Engineer: The target is a NusG-like N-terminal domain-containing protein from Holdemania, possibly just one domain of it.
Target sequence: MRWYFVEVEKHHEEDVLELMKSSPFEAFLPKKQRYFKKQVLVTWVERLLFPGTIMITSDFPQAEFTKQFNEWLSQHSDISQWIHLEEKEYFSLQEDERLFLNSLMNEQHVIPISTGFLNEKQLIVESGPLQGLESRIKKIDRHQRTAQVRFQICGQMMLLNLGLIVKQSD
Starting minibinder, 66 residues: GFEEKKQLAHDIFEQLAKFEKNDGEESTSERYKDAAKRVQGVTTLEELLQFAKDNMPKQVFEKFAQ

Computed backbone of the complex, before any changes:
């Protein structure tokens, strides 16, 4: 199983996902849960983890996936208008990268918000996908309720802001 | 009252702008900053709720409108 990144027109990711439900390709949008608060208004929102992309799952190696997907796109102008047809190749996550990223996600491919507290200025995550992964957190923002987490994506290091609530101490 | 609700909508748009900037969404952040300015010109609750519906994310609007 491989997850291929496909570049799509930004802000049309959900439109592409909906159109692909009638396709032979299984697609999803990786998302993260963020906490939004202003005064008494409290809600959780889902955010795209990789804006301007859609993930397509396949057992095909890169060359075969590229052939099959581009052939399908050539027959579906309603979708191909949102996908840059000039793209010749699609790259997948390495297996260890996919397994790690998937381990943080729920069944809807959403990384849930984590919660934790500070003990002697050290973060301890008590619930959520970042539990036990404190060493991967480069910094936290208690006001924005994020943890900046190190990821390897296609062999390159990236920093992604994931949802984290740090509970207030007495 | 209406003025407190309008001020809350303004503050929500300002926080949404910061939220989007934190996620690297500069153009969306600017749209929310613009919405924060424009909401100050709203004069009725009906207009305020419609403006919020048109300019807030659905999940945020649903909480705002309660």
């Amino acid at each position: 199983m491989r997850w291929y990144f496909v570049e799509v027109e930004k802000h049309h990711e959900e439109d592409v996902l909906e159109l692909m439900k009638s396709s032979p390709f299984e697609a999803f949008l990786p998302k993260k849960q963020r906490y939004f608060k202003k005064q008494v208004l409290v809600t959780w929102v889902e955010r795209l983890l990789f804006p301007g992309t859609i993930m397509i799952t396949s057992d095909f190696p890169q060359a075969e996936f590229t052939k099959q997907f581009n052939e399908w796109l050539s027959q579906h102008s309603d979708i191909s208008q949102w996908i840059h047809l000039e793209e010749k190749e699609y790259f997948s996550l390495q297996e260890d990268e996919r397994l790690f990223l998937n381990s943080l996600m729920n069944e809807q491919h959403v990384i849930p918000i984590s919660t934790g507290f500070l003990n002697e200025k050290q973060l301890i995550v008590e619930s959520g996908p970042l539990q036990g992964l404190e060493s991967r957190i480069k910094k936290i923002d208690r006001h924005q309720r994020t943890a900046q987490v190190r990821f390897q994506i296609c062999g390159q290091m990236m920093l992604l802001n994931l949802g984290l609530i740090v509970k207030q101490s007495d | 009252g209406f003025e407190e609700k309008k001020q809350l909508a303004h503050d929500i748009f300002e926080q949404l702008a910061k939220f989007e900037k934190n996620d690297g969404e500069e153009s969306t952040s600017e749209r929310y900053k613009d919405a924060a300015k424009r909401v100050q010109g709203v004069t009725t609750l009906e207009e305020l709720l419609q403006f919020a519906k048109d300019n807030m994310p659905k999940q945020v609007f649903e909480k705002f409108a309660q």
What is the site like?

Analyst: It is mostly strands, with greasy Phe36, Leu41 and Val45 among basic Lys32, Arg34, Lys38 and Arg47, plus neighbouring loops. Every structure and binding outcome here is computed, not measured. Each round swaps binder residues in the template, the best design so far.

Engineer: Characterise the outcome of Glu20Gln with Asp23Trp.

Analyst: Predicted binding is impaired. These helix 1 acids form salt bridges, Glu20 with the target's Arg47 and Asp23 with its Lys32, Arg34 and Arg47. The variant cannot be placed reliably, plausibly through lost charge pairing, though neither swap is isolated.

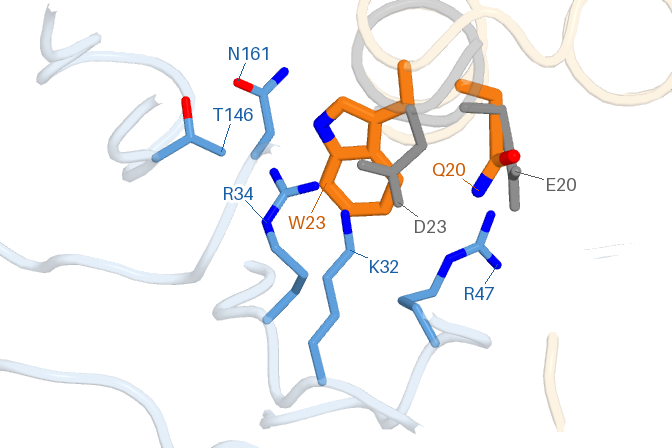
Glu20Gln and Asp23Trp overlaid on the earlier pose near Lys32, Arg34 and Arg47, with old side chains gray, new ones orange and target residues blue. The close-ups each come from a single predicted structure, whose polar contacts are dashed; the discussion ignores those that don't recur across predictions.

Engineer: What's the effect of Leu8Phe?

Analyst: Positive, as predicted. In helix 1, leucine meets only the target's Gln39, while phenylalanine also reaches Lys38 and Leu41. The broader ring probably buries more surface, outweighing the binder's lost Asp11 contacts. This becomes the template.

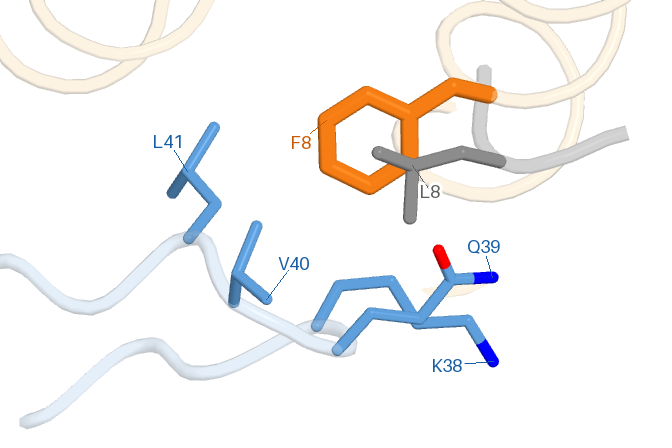
Leu8Phe beside the target's Lys38, Gln39 and Leu41.

Engineer: Summarise the consequence of Asp11Tyr.

Analyst: Reduced binding is expected. Tyrosine rests against the target's Lys38 and Gln39, which aspartate only grazes. But the binder's Phe8 and Ile12 lose contact with Lys38, and Ile12 with Phe36, so the ring may displace better packing.

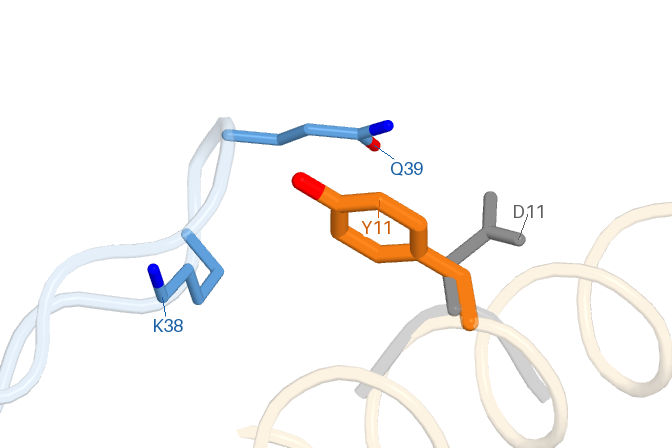
Asp11Tyr beside the target's Lys38 and Gln39.

Engineer: Should Leu16Asp be considered a gain-of-binding variant?

Analyst: No, it is predicted to lose binding. Position 16 trades contact with the target's Phe36 for a salt bridge to Arg47, while the binder's Asp23 loses its own bridge there. The acid seems to compete for a partner while giving up useful hydrophobic cover.

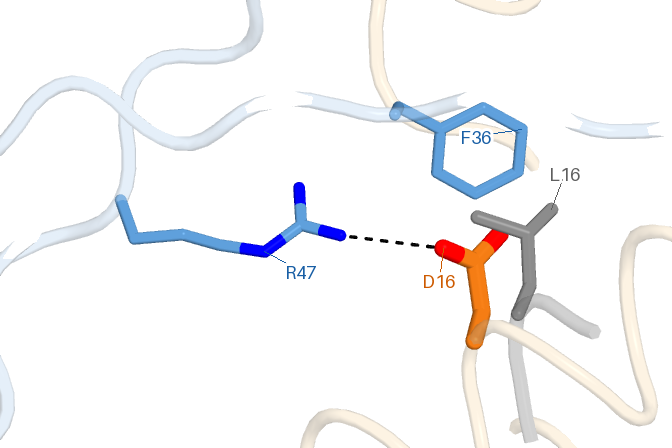
Leu16Asp with the target's Phe36 and Arg47.

Engineer: Is Gln15Asp with Lys63Ile bad news?

Analyst: Yes, predicted binding falls. Position 15 keeps the target's Phe36 and Lys38 and adds a salt bridge to the latter. Position 63, in helix 4, still meets its Leu41 and Thr43. These contacts don't explain the drop.

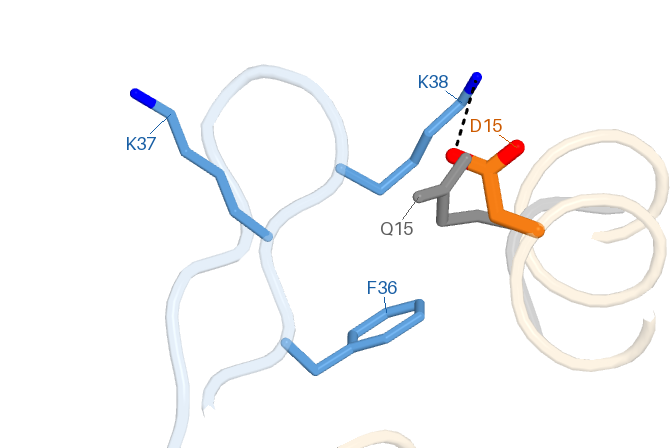
Gln15Asp near the target's Phe36 and Lys38.

Engineer: How would you characterise Val60Arg?

Analyst: Modelled binding is severely impaired. This helix 4 valine nestles against the target's Phe36 and Leu41. With arginine no dependable pose emerges, probably because a long, charged side chain fits that greasy spot poorly.

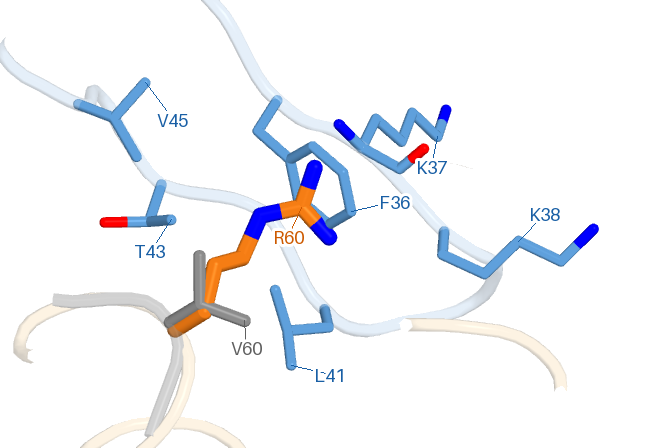
Val60Arg overlaid on the earlier pose near the target's Phe36 and Leu41.

Engineer: Ala65Ser?

Analyst: Neutral, by prediction. Neither side chain at this helix 4 position holds a lasting contact with the target, so the template stays.

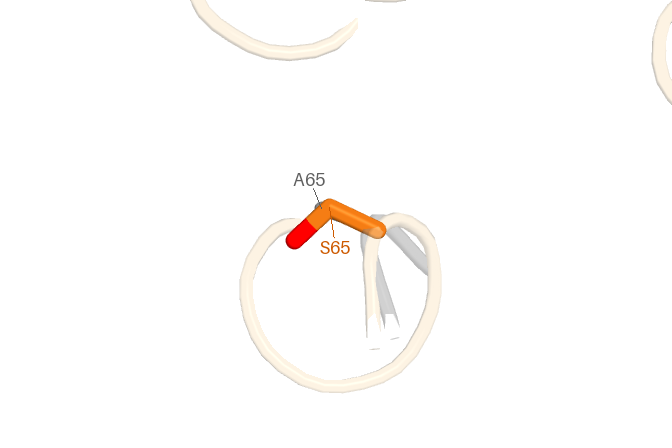
Ala65Ser, with no target residue close enough to draw.

Engineer: Summarise Asp23Tyr with Val60Phe.

Analyst: Predicted binding is greatly reduced, and the pose is uncertain. Rings replace both the acid bridging the target's basic cluster and the valine against its Phe36 and Leu41. Lost charge, crowding or both could be responsible.

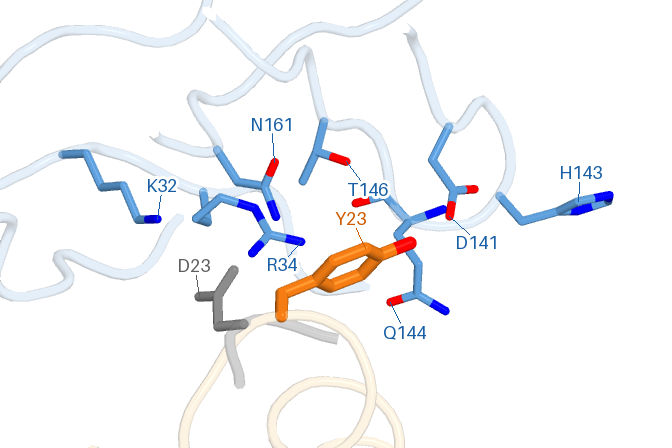
Asp23Tyr overlaid on the earlier pose near the target's Lys32 and Arg34.

Engineer: Does Glu20Lys gain binding?

Analyst: No, a large loss is predicted, with no trustworthy pose. Lysine puts positive charge where glutamate pairs with the target's Arg47, presumably turning attraction into repulsion.

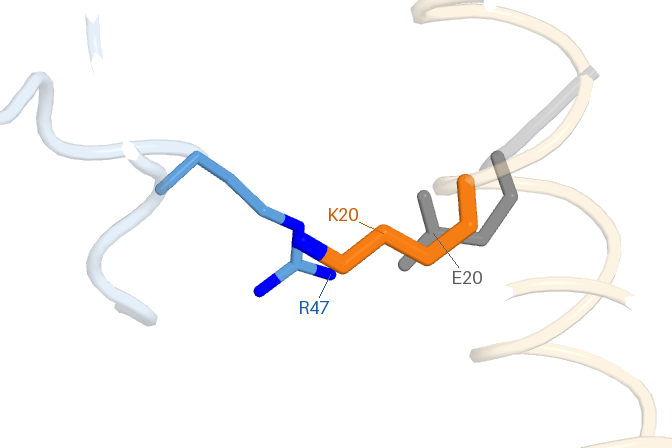
Glu20Lys beside the target's Arg47.

Engineer: Is Lys18Leu bad news?

Analyst: Neither good nor bad in the prediction. Both side chains merely brush the target's Gln144 from helix 1, and the swap isn't kept.

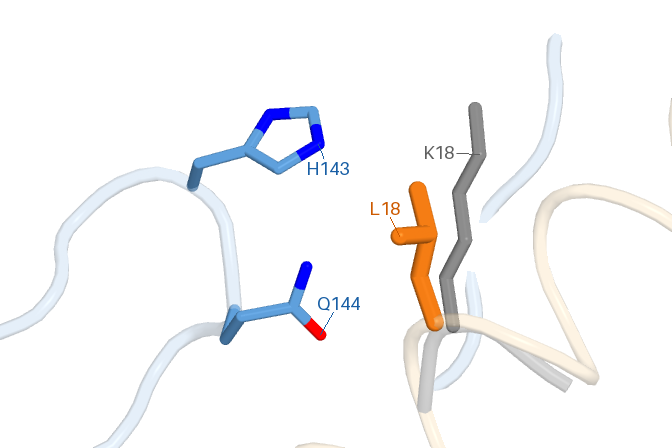
Lys18Leu near the target's His143 and Gln144.

Engineer: Characterise Lys18Ile with Ser27Asp.

Analyst: Predicted binding improves, and both enter the template. Ile18 makes no stable contact. In helix 2, Ser27 skims the target's Lys10 and His11, whereas aspartate forms a salt bridge and a hydrogen bond with them, respectively. The binder's Asn22 also gains a hydrogen bond to Gln144. Asp27 looks the likelier contributor, but it isn't tested alone.

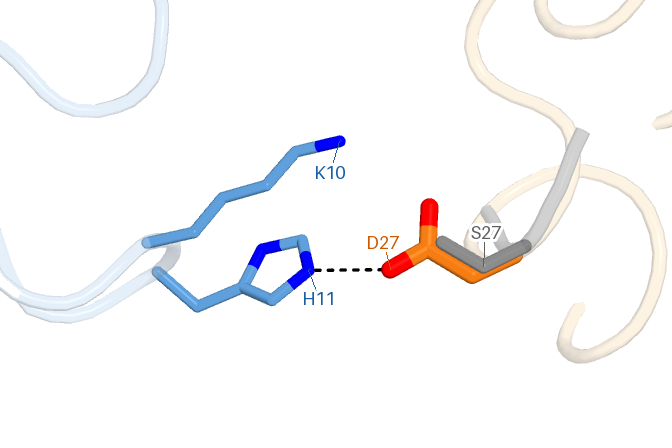
Ser27Asp with the target's Lys10 and His11.

Engineer: What's the effect of Asp11Tyr with Arg31Leu?

Analyst: Strongly negative, as modelled. Tyrosine again lies against the target's Lys38 and Gln39, and position 31 in helix 2 still touches its His11. However, the binder's Gln15 leaves Phe36, and Asp27 loses its hydrogen bond to His11. Tyrosine is unfavorable alone earlier, but leucine's share is unknown.

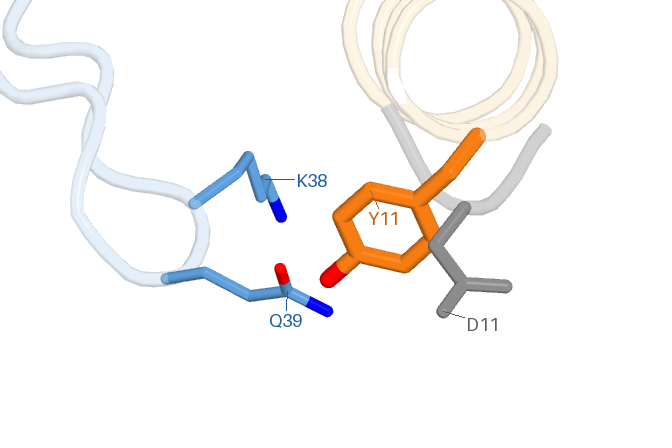
Asp11Tyr near the target's Lys38 and Gln39.

Engineer: Summarise Asp23Glu with Val60Ala.

Analyst: Expected binding is sharply reduced, with no reliable placement. Glutamate keeps the charge facing the target's basic cluster but lengthens the reach, while alanine offers less to its Phe36 and Leu41. Either change in size might matter.

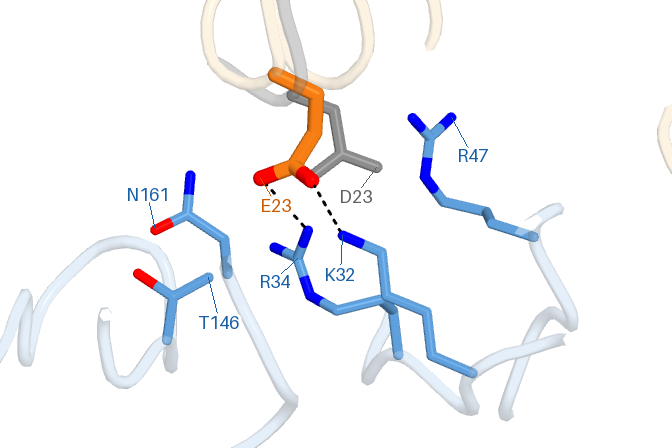
Asp23Glu near the target's Lys32, Arg34 and Arg47.

Engineer: Is Phe19Asp a gain-of-binding variant?

Analyst: Yes, a large predicted gain, giving a new template. From helix 1, phenylalanine presses against the target's Arg34, Phe36, Val45 and Arg47, while aspartate hardly reaches Phe36 and Arg47. Direct contacts don't explain this. Negative charge may suit the nearby arginines even without a salt bridge, or removing the ring may ease the fit.

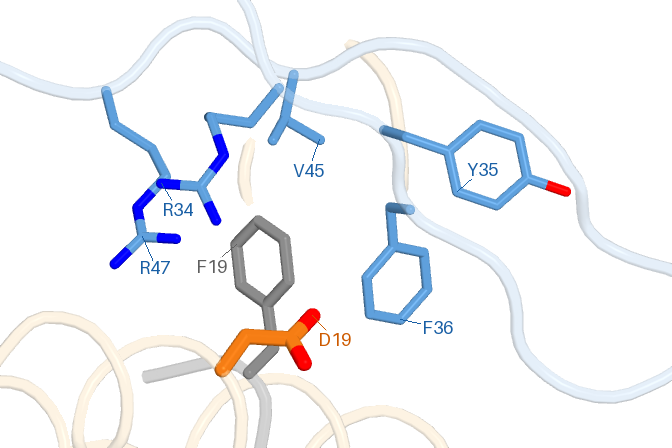
Phe19Asp among the target's Arg34, Phe36, Val45 and Arg47.

Engineer: Is Ile12Val with Arg31Lys bad news?

Analyst: No, predicted binding is about the same. Valine keeps the target's Phe36 and Lys38, and lysine keeps its His11. Both swaps preserve side-chain character, and neither is carried forward.

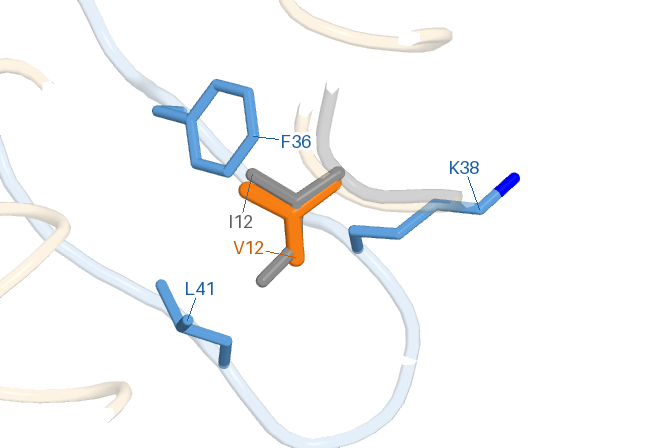
Ile12Val beside the target's Phe36, Lys38 and Leu41.

Engineer: Characterise the outcome of Asp23Ser.

Analyst: Computed binding is impaired. Aspartate bridges the target's Lys32, Arg34 and Arg47 and hydrogen-bonds to its Asn161. Serine manages only hydrogen bonds to the arginines, apparently a poor substitute for charge pairing.

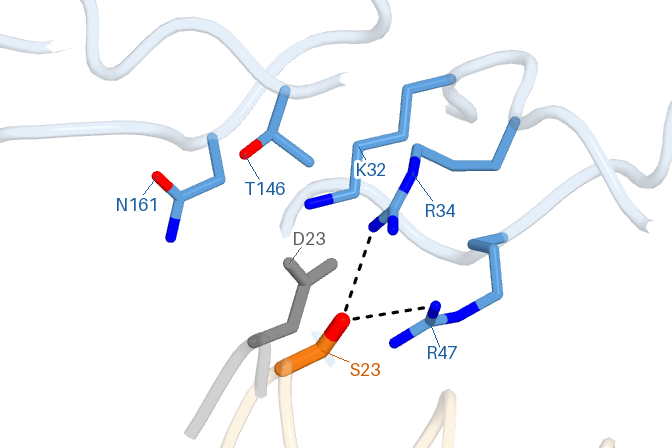
Asp23Ser with the target's Lys32, Arg34, Arg47 and Asn161.

Engineer: What's the effect of Asp11Ser with Asp23Pro?

Analyst: Very negative, by prediction. Position 11 keeps the target's Lys38 but loses the hydrogen bond to Gln39 it has in this template. Proline holds no lasting contact, and the binder's Asn22 and Asp27 let go of Gln144 and Lys10. Proline may distort helix 1 besides removing charge, though the swaps aren't separated.

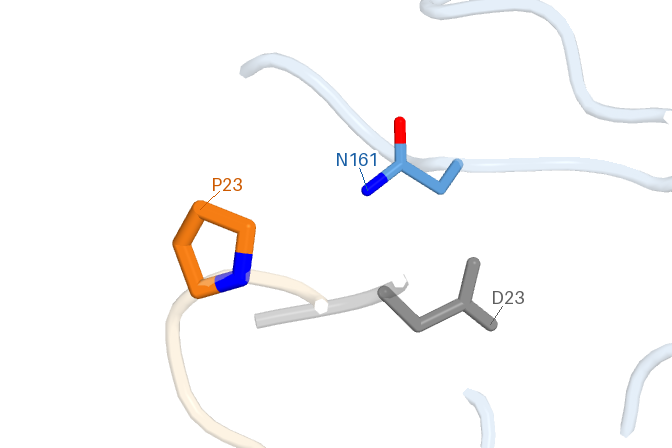
Asp23Pro near the target's Asn161, with the old binder overlaid on the new pose.

Engineer: Summarise Asp19Phe with Arg31Lys.

Analyst: Predicted binding is much reduced. The ring regains the target's Arg34, Phe36, Val45 and Arg47, but position 31 leaves His11, and the binder's Asp27 loses its bridge to Lys10. The earlier single swap at 19 points to phenylalanine as the main cause, despite its fuller contact.

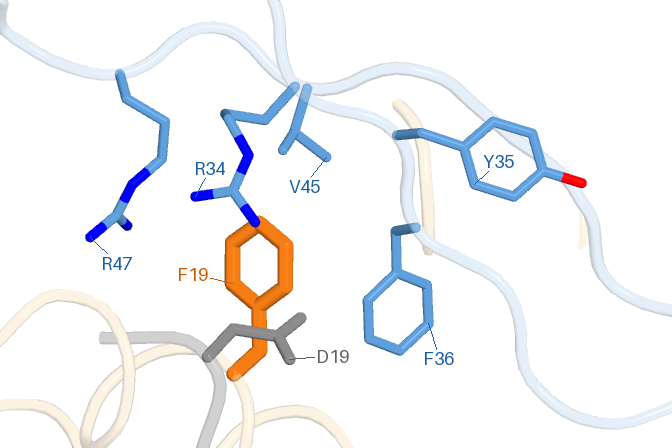
Asp19Phe among the target's Arg34, Phe36, Val45 and Arg47.

Engineer: Does Asp23Thr gain binding?

Analyst: No, a loss is predicted. The salt bridges vanish, and threonine only grazes the target's Arg34 and Arg47. As with serine, a neutral hydroxyl seems unable to replace the acid.

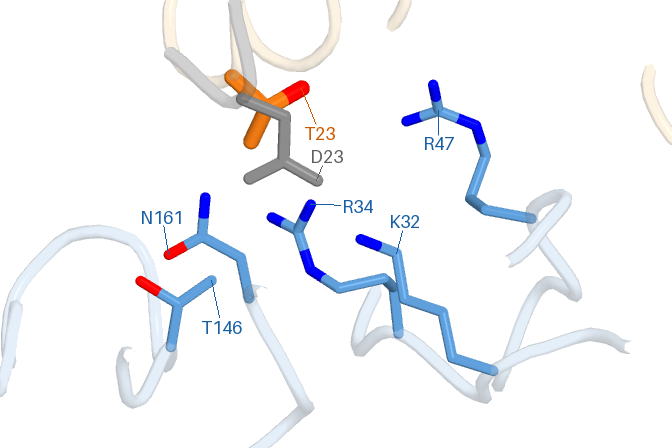
Asp23Thr near the target's Lys32, Arg34 and Arg47.

Engineer: Which design is best overall?

Analyst: The template carrying Leu8Phe, Lys18Ile, Phe19Asp and Ser27Asp. It is predicted to bind far better than the start, with a confidently modelled interface.
Final sequence: GFEEKKQFAHDIFEQLAIDEKNDGEEDTSERYKDAAKRVQGVTTLEELLQFAKDNMPKQVFEKFAQ

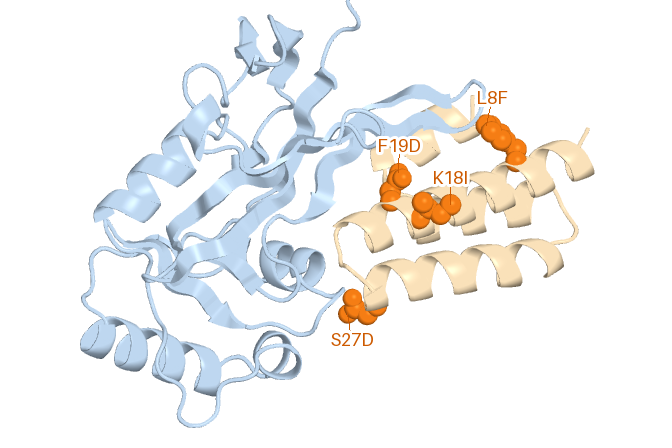
The final complex, with the target pale blue, the binder pale orange and side chains differing from the start as orange spheres.

Engineer: What does this target want from a binder?

Analyst: The predictions favor acids facing its basic residues: binder Glu20 for Arg47, Asp23 for Lys32, Arg34 and Arg47, and probably Asp27 for Lys10. At 19, they prefer aspartate to phenylalanine despite its sparse contacts. They also favor hydrophobic cover over the target's Phe36, Lys38 and Leu41, from an aromatic ring at binder position 8, isoleucine or valine at 12, leucine at 16 and valine at 60. They disfavor charge at 16 or 60, lysine at 20, a neutral side chain at 23 and tyrosine at 11. An added contact can cost its neighbours theirs, so each swap needs judging across the whole interface.